Interviewer: The target is an integrase from Cupriavidus, possibly just one domain of it: MSVEVQHELDAALGRIVRIFAKPNRPFRDRRSIAAGEPVAHAGEAAHSDPLQAARERGRLAAAHEWEQPENLSLKDAALYAGRSDRAINQDRQGGRLYALVLPGRERGFRYPSWQFHVDSERLAAVLAPFVAAGASSWVIHNFLHRPQESLEGRTPADWIADAVVPIDVVVRLVEARYRDEQGAA

The starting design is an 88-residue minibinder: SSDLLNEEEVAEVLELLQFGLNIFKKYAGLSEELGRRVREFERALERAREAFERFKSGGEEYREKAERIAKKASQKMVLTYIVLKRLS

Folding the sequences together gives this model.
């Protein structure tokens, strides 16, 4: 694809974003402010063993998932959602969106695109207990895509996207995951 | 509400989407995935045009839906462009 064609496509998408943004239109913000998240760390063994092989398979699976087109860079997420880079970052930092990073990395956020198709309040309600517990984005992502018997065999992501089903069912599943972590001995 | 796109704004979005689709069709043969994305984008644009016709003929009650479906088509354009950039 030539540089000229790429410039034309960038210009068309840029114009579409400006049309959706409209002058003097306040972006409807979110009232939920989440605390910062803990940083994931990496520890590596120098020799091959069964635990190292399992960790390597996990890193490869994460890299493969991170690379999928539906997991959007910040710039692509902004275009996809019709919002500014800043607004997307603020929602991630505020716990209203989650983004994937490669294991051992602090940058290179990829935003699963399905989040922009659902009611933001429903999504924020499900993310809140994860954020409060300091869960990694991969823990969140894996939960959201795992079928649940209590959700009629559907994934939490599918349930969030279905506006007619009660969101409290998913919120309680997440809360139950962390209820015992309050450490009450 | 006054935050919704008016008829001219939706029409301009559809023209910009059509421009993108016409370009993507030239490259659709580069891979099976890109071909699939181009067809998905084309179908989404068709639905957006249908929703726009209802807005033009049926007025304000269809306005929010026309905007929402046009936005869905714009999202398909973004995904198609991501795939095309990877092949380039």
């Amino acid at each position: 694809m030539s540089v000229e064609v790429q410039h034309e496509l960038d210009a068309a998408l840029g114009r579409i974003v400006r049309i959706f943004a409209k002058p003097n239109r306040p972006f409807r913000d979110r009232r939920s402010i989440a605390a910062g998240e803990p940083v994931a760390h990496a520890g590596e063994a120098a020799h091959s063993d069964p635990l190292q092989a399992a960790r390597e398979r996990g890193r490869l699976a994460a890299a493969h998932e991170w690379e999928q087109p539906e997991n959007l860079s910040l710039k692509d997420a902004a275009l996809y959602a019709g919002r500014s880079d800043r607004a997307i970052n603020q929602d991630r930092q505020g716990g209203r969106l989650y983004a994937l990073v490669l294991p051992g990395r602090e940058r290179g956020f990829r935003y699963p695109s399905w989040q922009f198709h659902v009611d933001s309040e429903r999504l924020a309600a499900v993310l809140a207990p994860f954020v409060a517990a300091g869960a990694s984005s991969w823990v969140i992502h894996n939960f959201l895509h795992r079928p649940q018997e209590s959700l009629e065999g559907r994934t939490p992501a599918d349930w969030i996207a279905d506006a007619v089903v009660p969101i409290d069912v998913v919120v309680r599943l997440v809360e139950a995951r962390y209820r015992d972590e309050q450490g009450a001995a | 509400s006054s935050d919704l796109l008016n008829e001219e704004e939706v029409a301009e979005v559809l023209e910009l989407l059509q421009f993108g689709l016409n370009i993507f069709k030239k490259y659709a043969g580069l891979s099976e995935e890109l071909g699939r994305r181009v067809r998905e984008f084309e179908r989404a644009l068709e639905r957006a045009r249908e929703a726009f016709e209802r807005f033009k003929s049926g007025g304000e009650e269809y306005r929010e839906k026309a905007e929402r479906i046009a936005k869905k088509a714009s999202q398909k354009m973004v995904l198609t462009y991501i795939v095309l950039k990877r092949l380039s």

Where do they meet?

Designer: The binder's helices 1 and 3 lie against the target's Leu9, Leu13, Ile16, Ile19 and Phe20, and helix 3 also reaches the target's Pro69, Asp76, Leu79 and Tyr80. The target's charged Arg15, Lys22 and Glu70 form salt bridges with the binder. All structures and outcomes here are computed rather than measured, so real binding may differ.

Interviewer: What do Ile69→Leu and Arg86→Gln do to the binder?

Designer: Predicted affinity increases, and this variant becomes the incumbent, the design to beat. Near the end of helix 3, Arg86 hydrogen-bonds to the backbone of the target's Glu67 but sits close to the target's Arg110. Neutral glutamine only grazes the surface and plausibly relieves that repulsion. Position 69 makes no steady contact with either side chain, though it could still contribute.

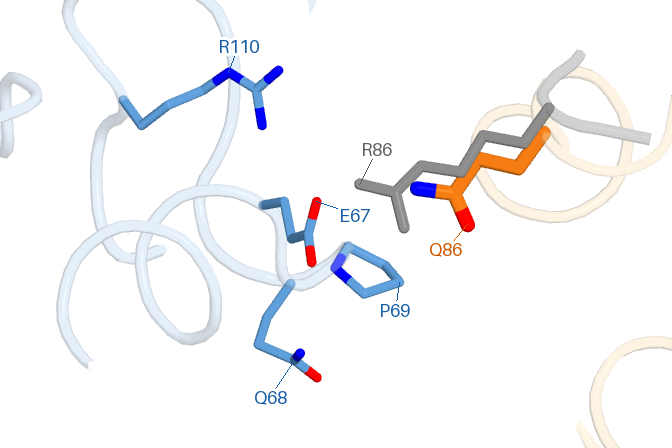
Arg86→Gln near the target's Glu67, Pro69 and Arg110, with the old side chain gray, the new one orange and target residues blue. Here and below, any dashes link polar atoms that lie close in one sampled model; the discussion ignores those that don't recur across predictions.

Interviewer: What about Leu17→Met with Met77→Lys?

Designer: They are predicted to impair binding severely. Leu17 rests on the target's Ile16, and Met77 on the target's Leu13, but the variant has no reliable placement from which to read new contacts. Putting a lysine charge into this hydrophobic patch is a likely cause, although the mutations aren't separated.

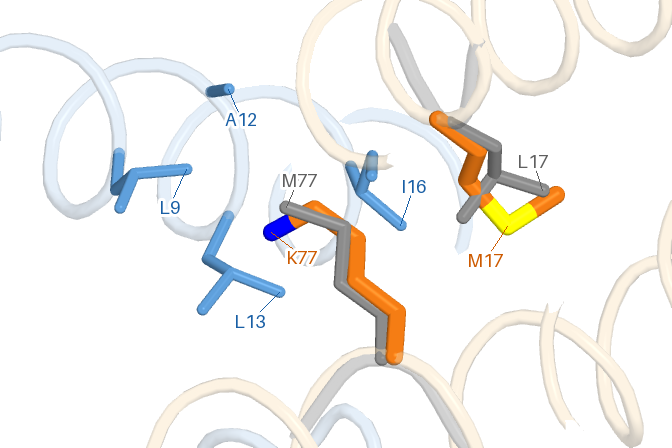
Met77→Lys and Leu17→Met overlaid on the earlier pose, beside the target's Leu13 and Ile16.

Interviewer: And Lys85→Tyr alone?

Designer: The calculation disfavors it. Lys85, on helix 3, forms a salt bridge with the target's Asp76. Tyrosine instead leans on the target's Gln6, and the binder shifts. The new packing apparently cannot repay the lost charge pair.

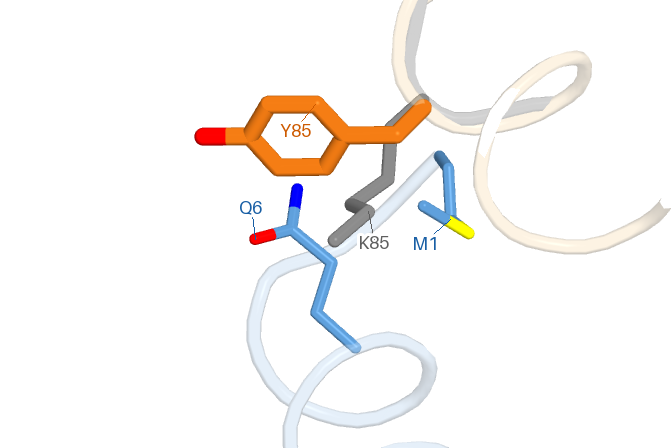
Lys85→Tyr near the target's Met1 and Gln6, with the old binder overlaid on the new pose.

Interviewer: How do Glu9→Arg, Glu12→Leu and Leu84→Pro fare?

Designer: Predicted affinity decreases sharply. On helix 1, Glu9 pairs with the target's Lys22 and Glu12 with the target's Arg15. Both replacements still touch the target's Ile19, but the salt bridges are gone. Pro84 keeps leucine's contact with the target's Met1, yet proline lacks a backbone hydrogen-bond donor and may distort helix 3.

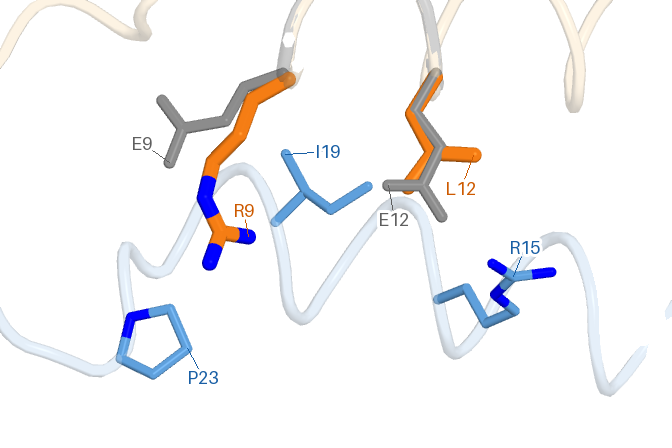
Glu12→Leu and Glu9→Arg near the target's Arg15 and Ile19, with the old binder overlaid on the new pose.

Interviewer: What comes of Asp3→Glu, Glu12→Gln and Val78→Ala?

Designer: This set is predicted to impair binding. Glu3, in the opening loop, gains a backbone hydrogen bond to the target's Arg25, but uncharged Gln12 cannot keep the salt bridge to the target's Arg15. Ala78 retains valine's contact with the target's Tyr80 while trading the target's Leu79 for Leu13. Lost charge and thinner packing could each matter.

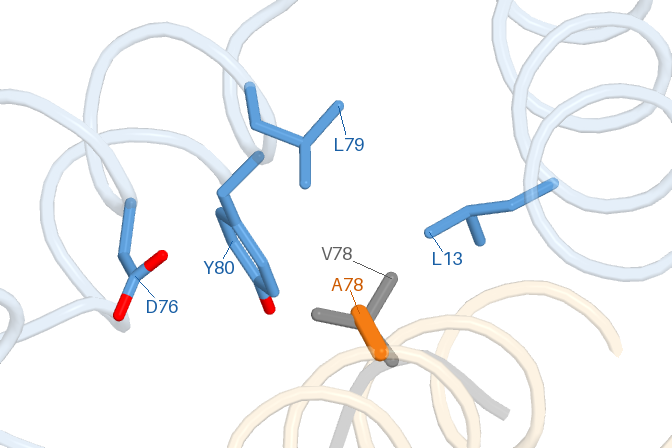
Val78→Ala among the target's Leu13, Asp76, Leu79 and Tyr80.

Interviewer: Suppose helix 3 takes Gln75→Thr, Leu84→Phe and Gln86→Phe?

Designer: That combination is disfavored by the calculation. Phe84 reaches beyond the target's Met1 to Leu9, and Phe86 finds the target's Leu79. However, the binder moves, and position 75 leaves the target's Tyr80 for Pro69. The rings may gain their contacts at the expense of the original fit.

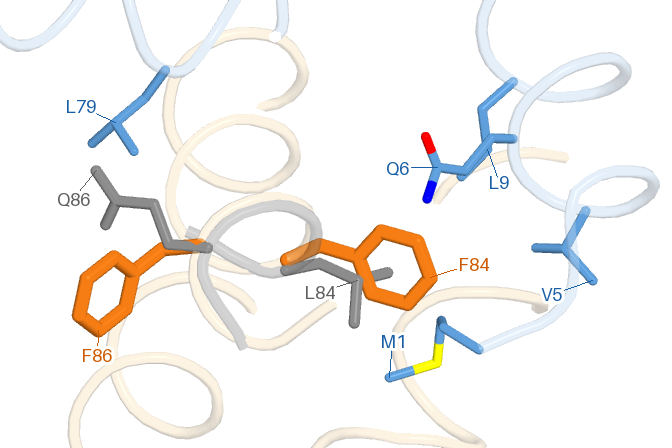
Leu84→Phe and Gln86→Phe near the target's Met1, Leu9 and Leu79, with the old binder overlaid on the new pose.

Interviewer: What happens with Phe24→Trp?

Designer: There is a large decrease in predicted affinity. Either ring on helix 1 meets the target's Leu9, so that contact doesn't explain it. Elsewhere, the binder's Tyr81 loses the target's Met1, and its Val78 loses the target's Leu79. Perhaps the bulkier tryptophan disturbs how the binder's helices sit together.

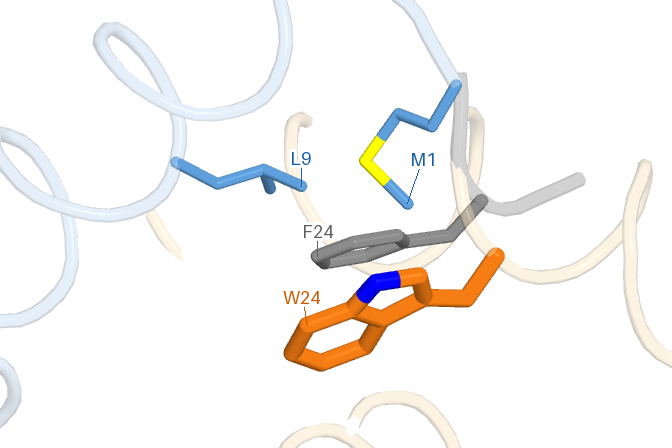
Phe24→Trp beside the target's Met1 and Leu9.

Interviewer: How about Glu67→Asp, Gln75→Ser and Leu79→Arg?

Designer: Predicted affinity decreases. Gln75 and Leu79 both lie against the target's Tyr80. In a shifted pose, their replacements hydrogen-bond to the target's backbone instead, serine at Gly82 and arginine at Ala81 and Gly82. The shorter Asp67 loses a faint touch on the target's Phe20. The new hydrogen bonds seem a poor exchange for covering the tyrosine.

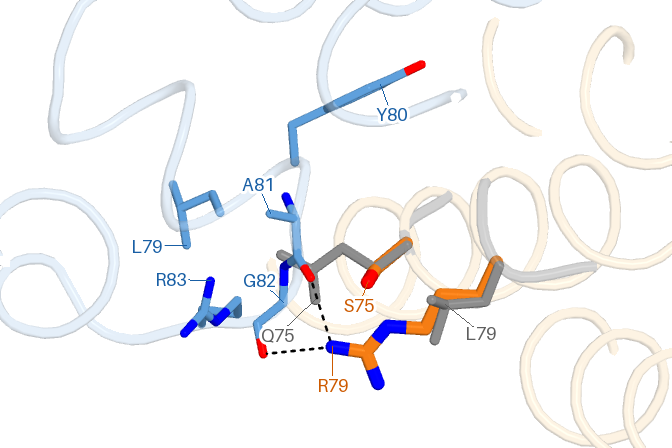
Leu79→Arg and Gln75→Ser near the target's Tyr80, Ala81 and Gly82, with the old binder overlaid on the new pose.

Interviewer: And Glu12→Arg, Met77→Ile and Ile82→Leu?

Designer: The calculation strongly disfavors them. Arg12 puts a positive charge beside the target's Arg15, turning a salt bridge into likely repulsion. Ile77 still meets the target's Leu13, but position 82 moves from the target's Pro69 and Asp76 to Tyr80 as the pose changes. The charge reversal is a natural suspect, though it isn't tested alone.

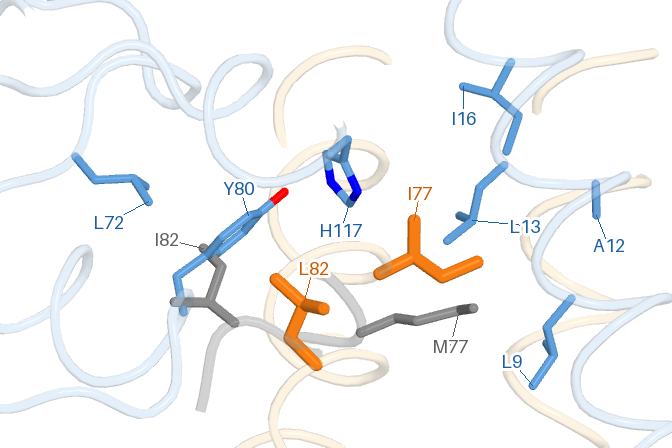
Ile82→Leu and Met77→Ile near the target's Leu13, Leu72 and Tyr80.

Interviewer: What do Glu9→Arg, Glu12→Ser and Leu84→Phe give?

Designer: They are predicted to impair binding. Phe84 spreads from the target's Met1 onto Val5 and Leu9, while the binder's Tyr81 loses that methionine. Both helix 1 salt bridges vanish, and little Ser12 hardly reaches the target's Ile19. Extra hydrophobic contact apparently doesn't compensate.

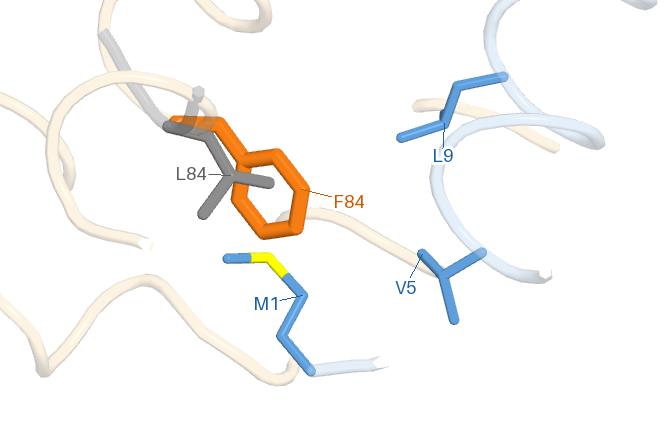
Leu84→Phe against the target's Met1, Val5 and Leu9.

Interviewer: What is the effect of Ile82→Val?

Designer: It is predicted to improve binding, and the variant becomes the incumbent. Valine keeps isoleucine's contacts with the target's Pro69 and Asp76. A helical turn away, the binder's Val78 gains the target's Leu13 and Asp76. Removing a methyl group may let helix 3 settle more snugly, even though the binder's Lys71 loses a hydrogen bond to the backbone of the target's Ala81.

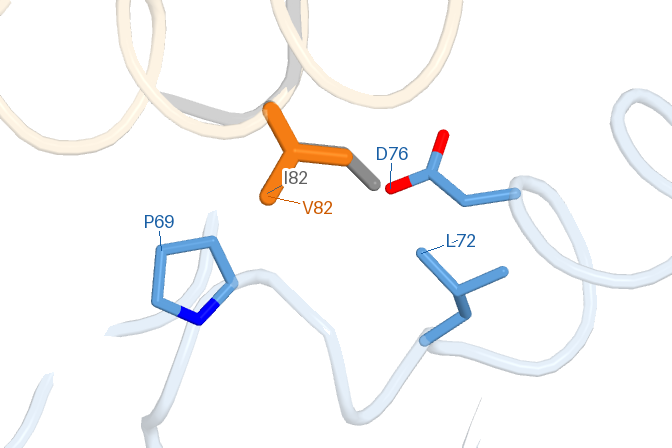
Ile82→Val near the target's Pro69, Leu72 and Asp76, with the old binder overlaid on the new pose.

Interviewer: Where do Lys56→Arg, Gln75→Glu and Lys85→Arg lead?

Designer: Predicted affinity increases, so all three carry forward in a new incumbent. Glu75 stays on the target's Tyr80 and adds His117. It gives up glutamine's hydrogen bond to that tyrosine's backbone, but the binder's Lys71 now makes one. Arg85 preserves the salt bridge with the target's Asp76, and position 56 on helix 2 remains without steady contact. No single mutation can be credited.

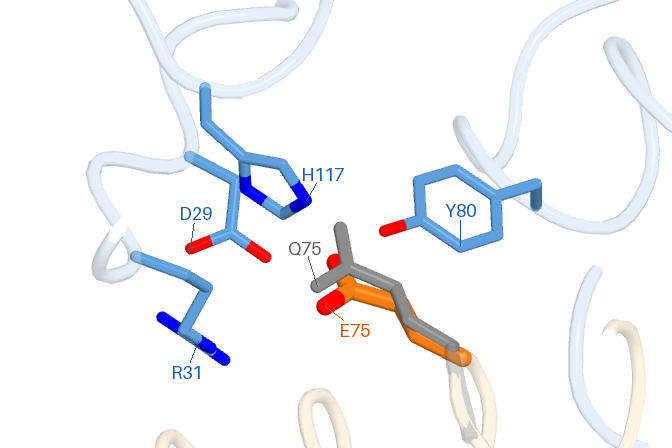
Gln75→Glu near the target's Arg31, Tyr80 and His117.

Interviewer: What about Leu16→Ala, Arg68→Asn and Arg85→Tyr?

Designer: Predicted affinity decreases steeply. Leu16 on helix 1 spans the target's Ala12, Arg15 and Ile16, whereas alanine reaches only Ile16. Tyr85 forfeits the salt bridge to the target's Asp76, and the binder shifts. Position 68 has no steady contact either way. A hollow in the packing probably compounds the lost charge pair.

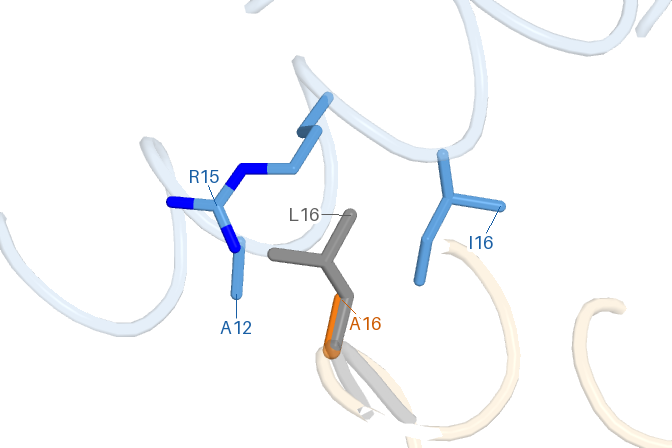
Leu16→Ala beside the target's Ala12, Arg15 and Ile16, with the old binder overlaid on the new pose.

Interviewer: How does the binder respond to Arg37→His and Lys71→Ile?

Designer: The pair is heavily disfavored by the calculation. His37 loses helix 2's salt bridge to the target's Glu70. Ile71 still touches the target's Phe20 but cannot supply lysine's hydrogen bond to the backbone of the target's Tyr80. Helix 3 shifts toward the target's Glu56, Arg57 and Leu60, suggesting that one or both polar links help hold it in place.

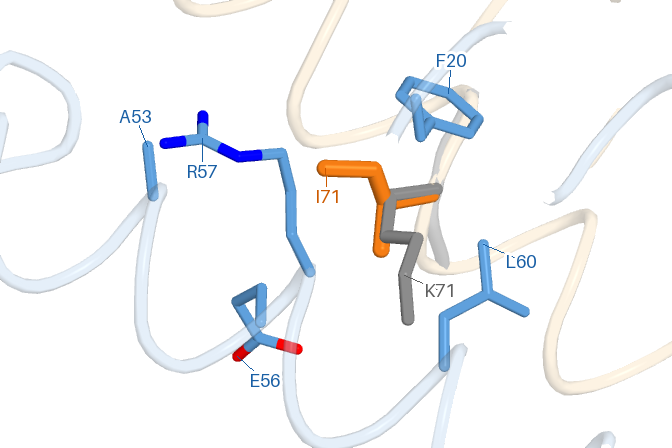
Lys71→Ile near the target's Phe20, Glu56 and Leu60, with the old binder overlaid on the new pose.

Interviewer: And Ser74→Ala, Val78→Ile and Val82→Ile?

Designer: These are predicted to impair binding greatly. Ala74, like serine, only brushes the target's Ile16 and Phe20. Ile82 keeps the same partners but undoes a favored mutation. Ile78 holds the target's Leu13 and Tyr80 while losing Asp76 and Leu79. Larger side chains making fewer contacts suggest that this face has little spare room.

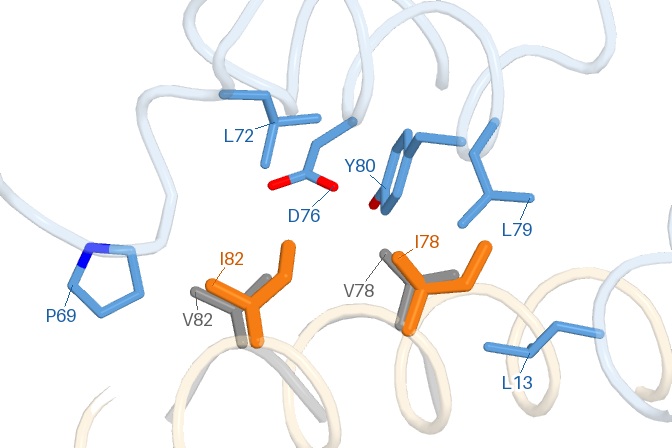
Val78→Ile and Val82→Ile among the target's Leu13, Pro69, Asp76, Leu79 and Tyr80.

Interviewer: What do Leu45→Ile and Ser88→Thr do?

Designer: Predicted affinity is essentially unchanged, and the incumbent stays. Position 45 on helix 2 has no steady contact before or after. Thr88 sits more fully against the target's Met1 than serine does, but a contact at the chain's tip may be too mobile to matter.

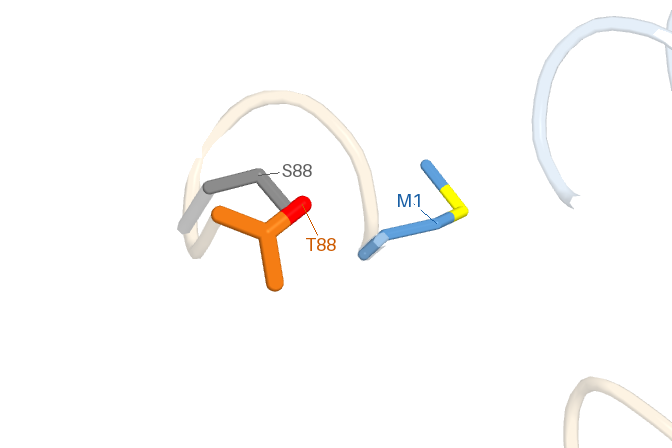
Ser88→Thr beside the target's Met1.

Interviewer: How does Glu67→Lys fare?

Designer: The calculation is about indifferent to it, so it isn't kept. Glu67 on helix 3 rests against the target's Phe20, which lysine only skims. Glu67 has no salt bridge in the incumbent, which may explain why reversing its charge is tolerated.

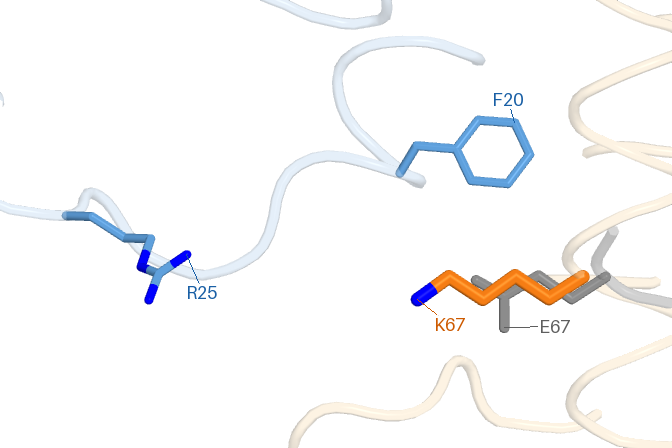
Glu67→Lys near the target's Phe20 and Arg25.

Interviewer: Which design comes out best overall?

Designer: The one carrying Lys56→Arg, Ile69→Leu, Gln75→Glu, Ile82→Val, Lys85→Arg and Arg86→Gln. Its interface is confidently modelled, and it is predicted to bind far better than the start: SSDLLNEEEVAEVLELLQFGLNIFKKYAGLSEELGRRVREFERALERAREAFERFRSGGEEYREKAERLAKKASEKMVLTYVVLRQLS

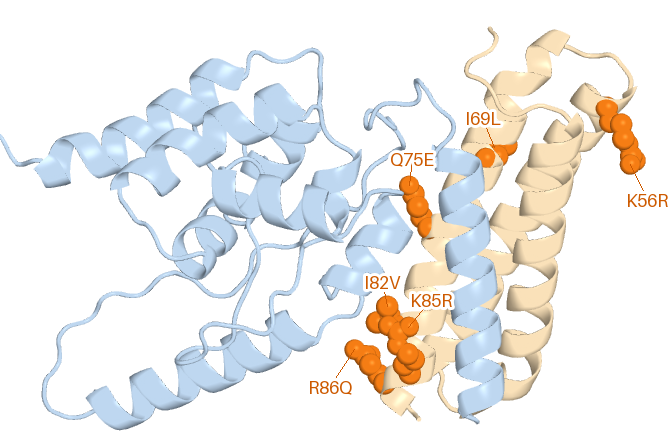
The final complex, with the target pale blue, the binder pale orange and side chains that differ from the start as orange spheres.

Interviewer: So what does this target want from a binder?

Designer: The predictions favor a closely fitted hydrophobic face. The binder's Leu16, Leu17, Phe24, Met77 and Tyr81 cover the target's Leu9, Ala12, Leu13 and Ile16, with Tyr81 also hydrogen-bonding to the target's Asp10. Compact valines suit binder positions 78 and 82, while Glu75 and Leu79 cover the target's Tyr80.

Around that face, they favor complementary charges: binder Glu9 and Glu12 opposite the target's Lys22 and Arg15, binder Arg37 opposite the target's Glu70, and lysine or arginine at 85 opposite the target's Asp76. Lys71 supplies a hydrogen bond, and neutral Gln86 avoids a like-charge encounter.

The calculation disfavors tryptophan at 24 and tyrosine at 85. With less certainty, since these mutations come in groups, it argues against removing the helix 1 glutamates, putting charge at 77, shrinking Leu16, resizing Val78, or placing proline at 84.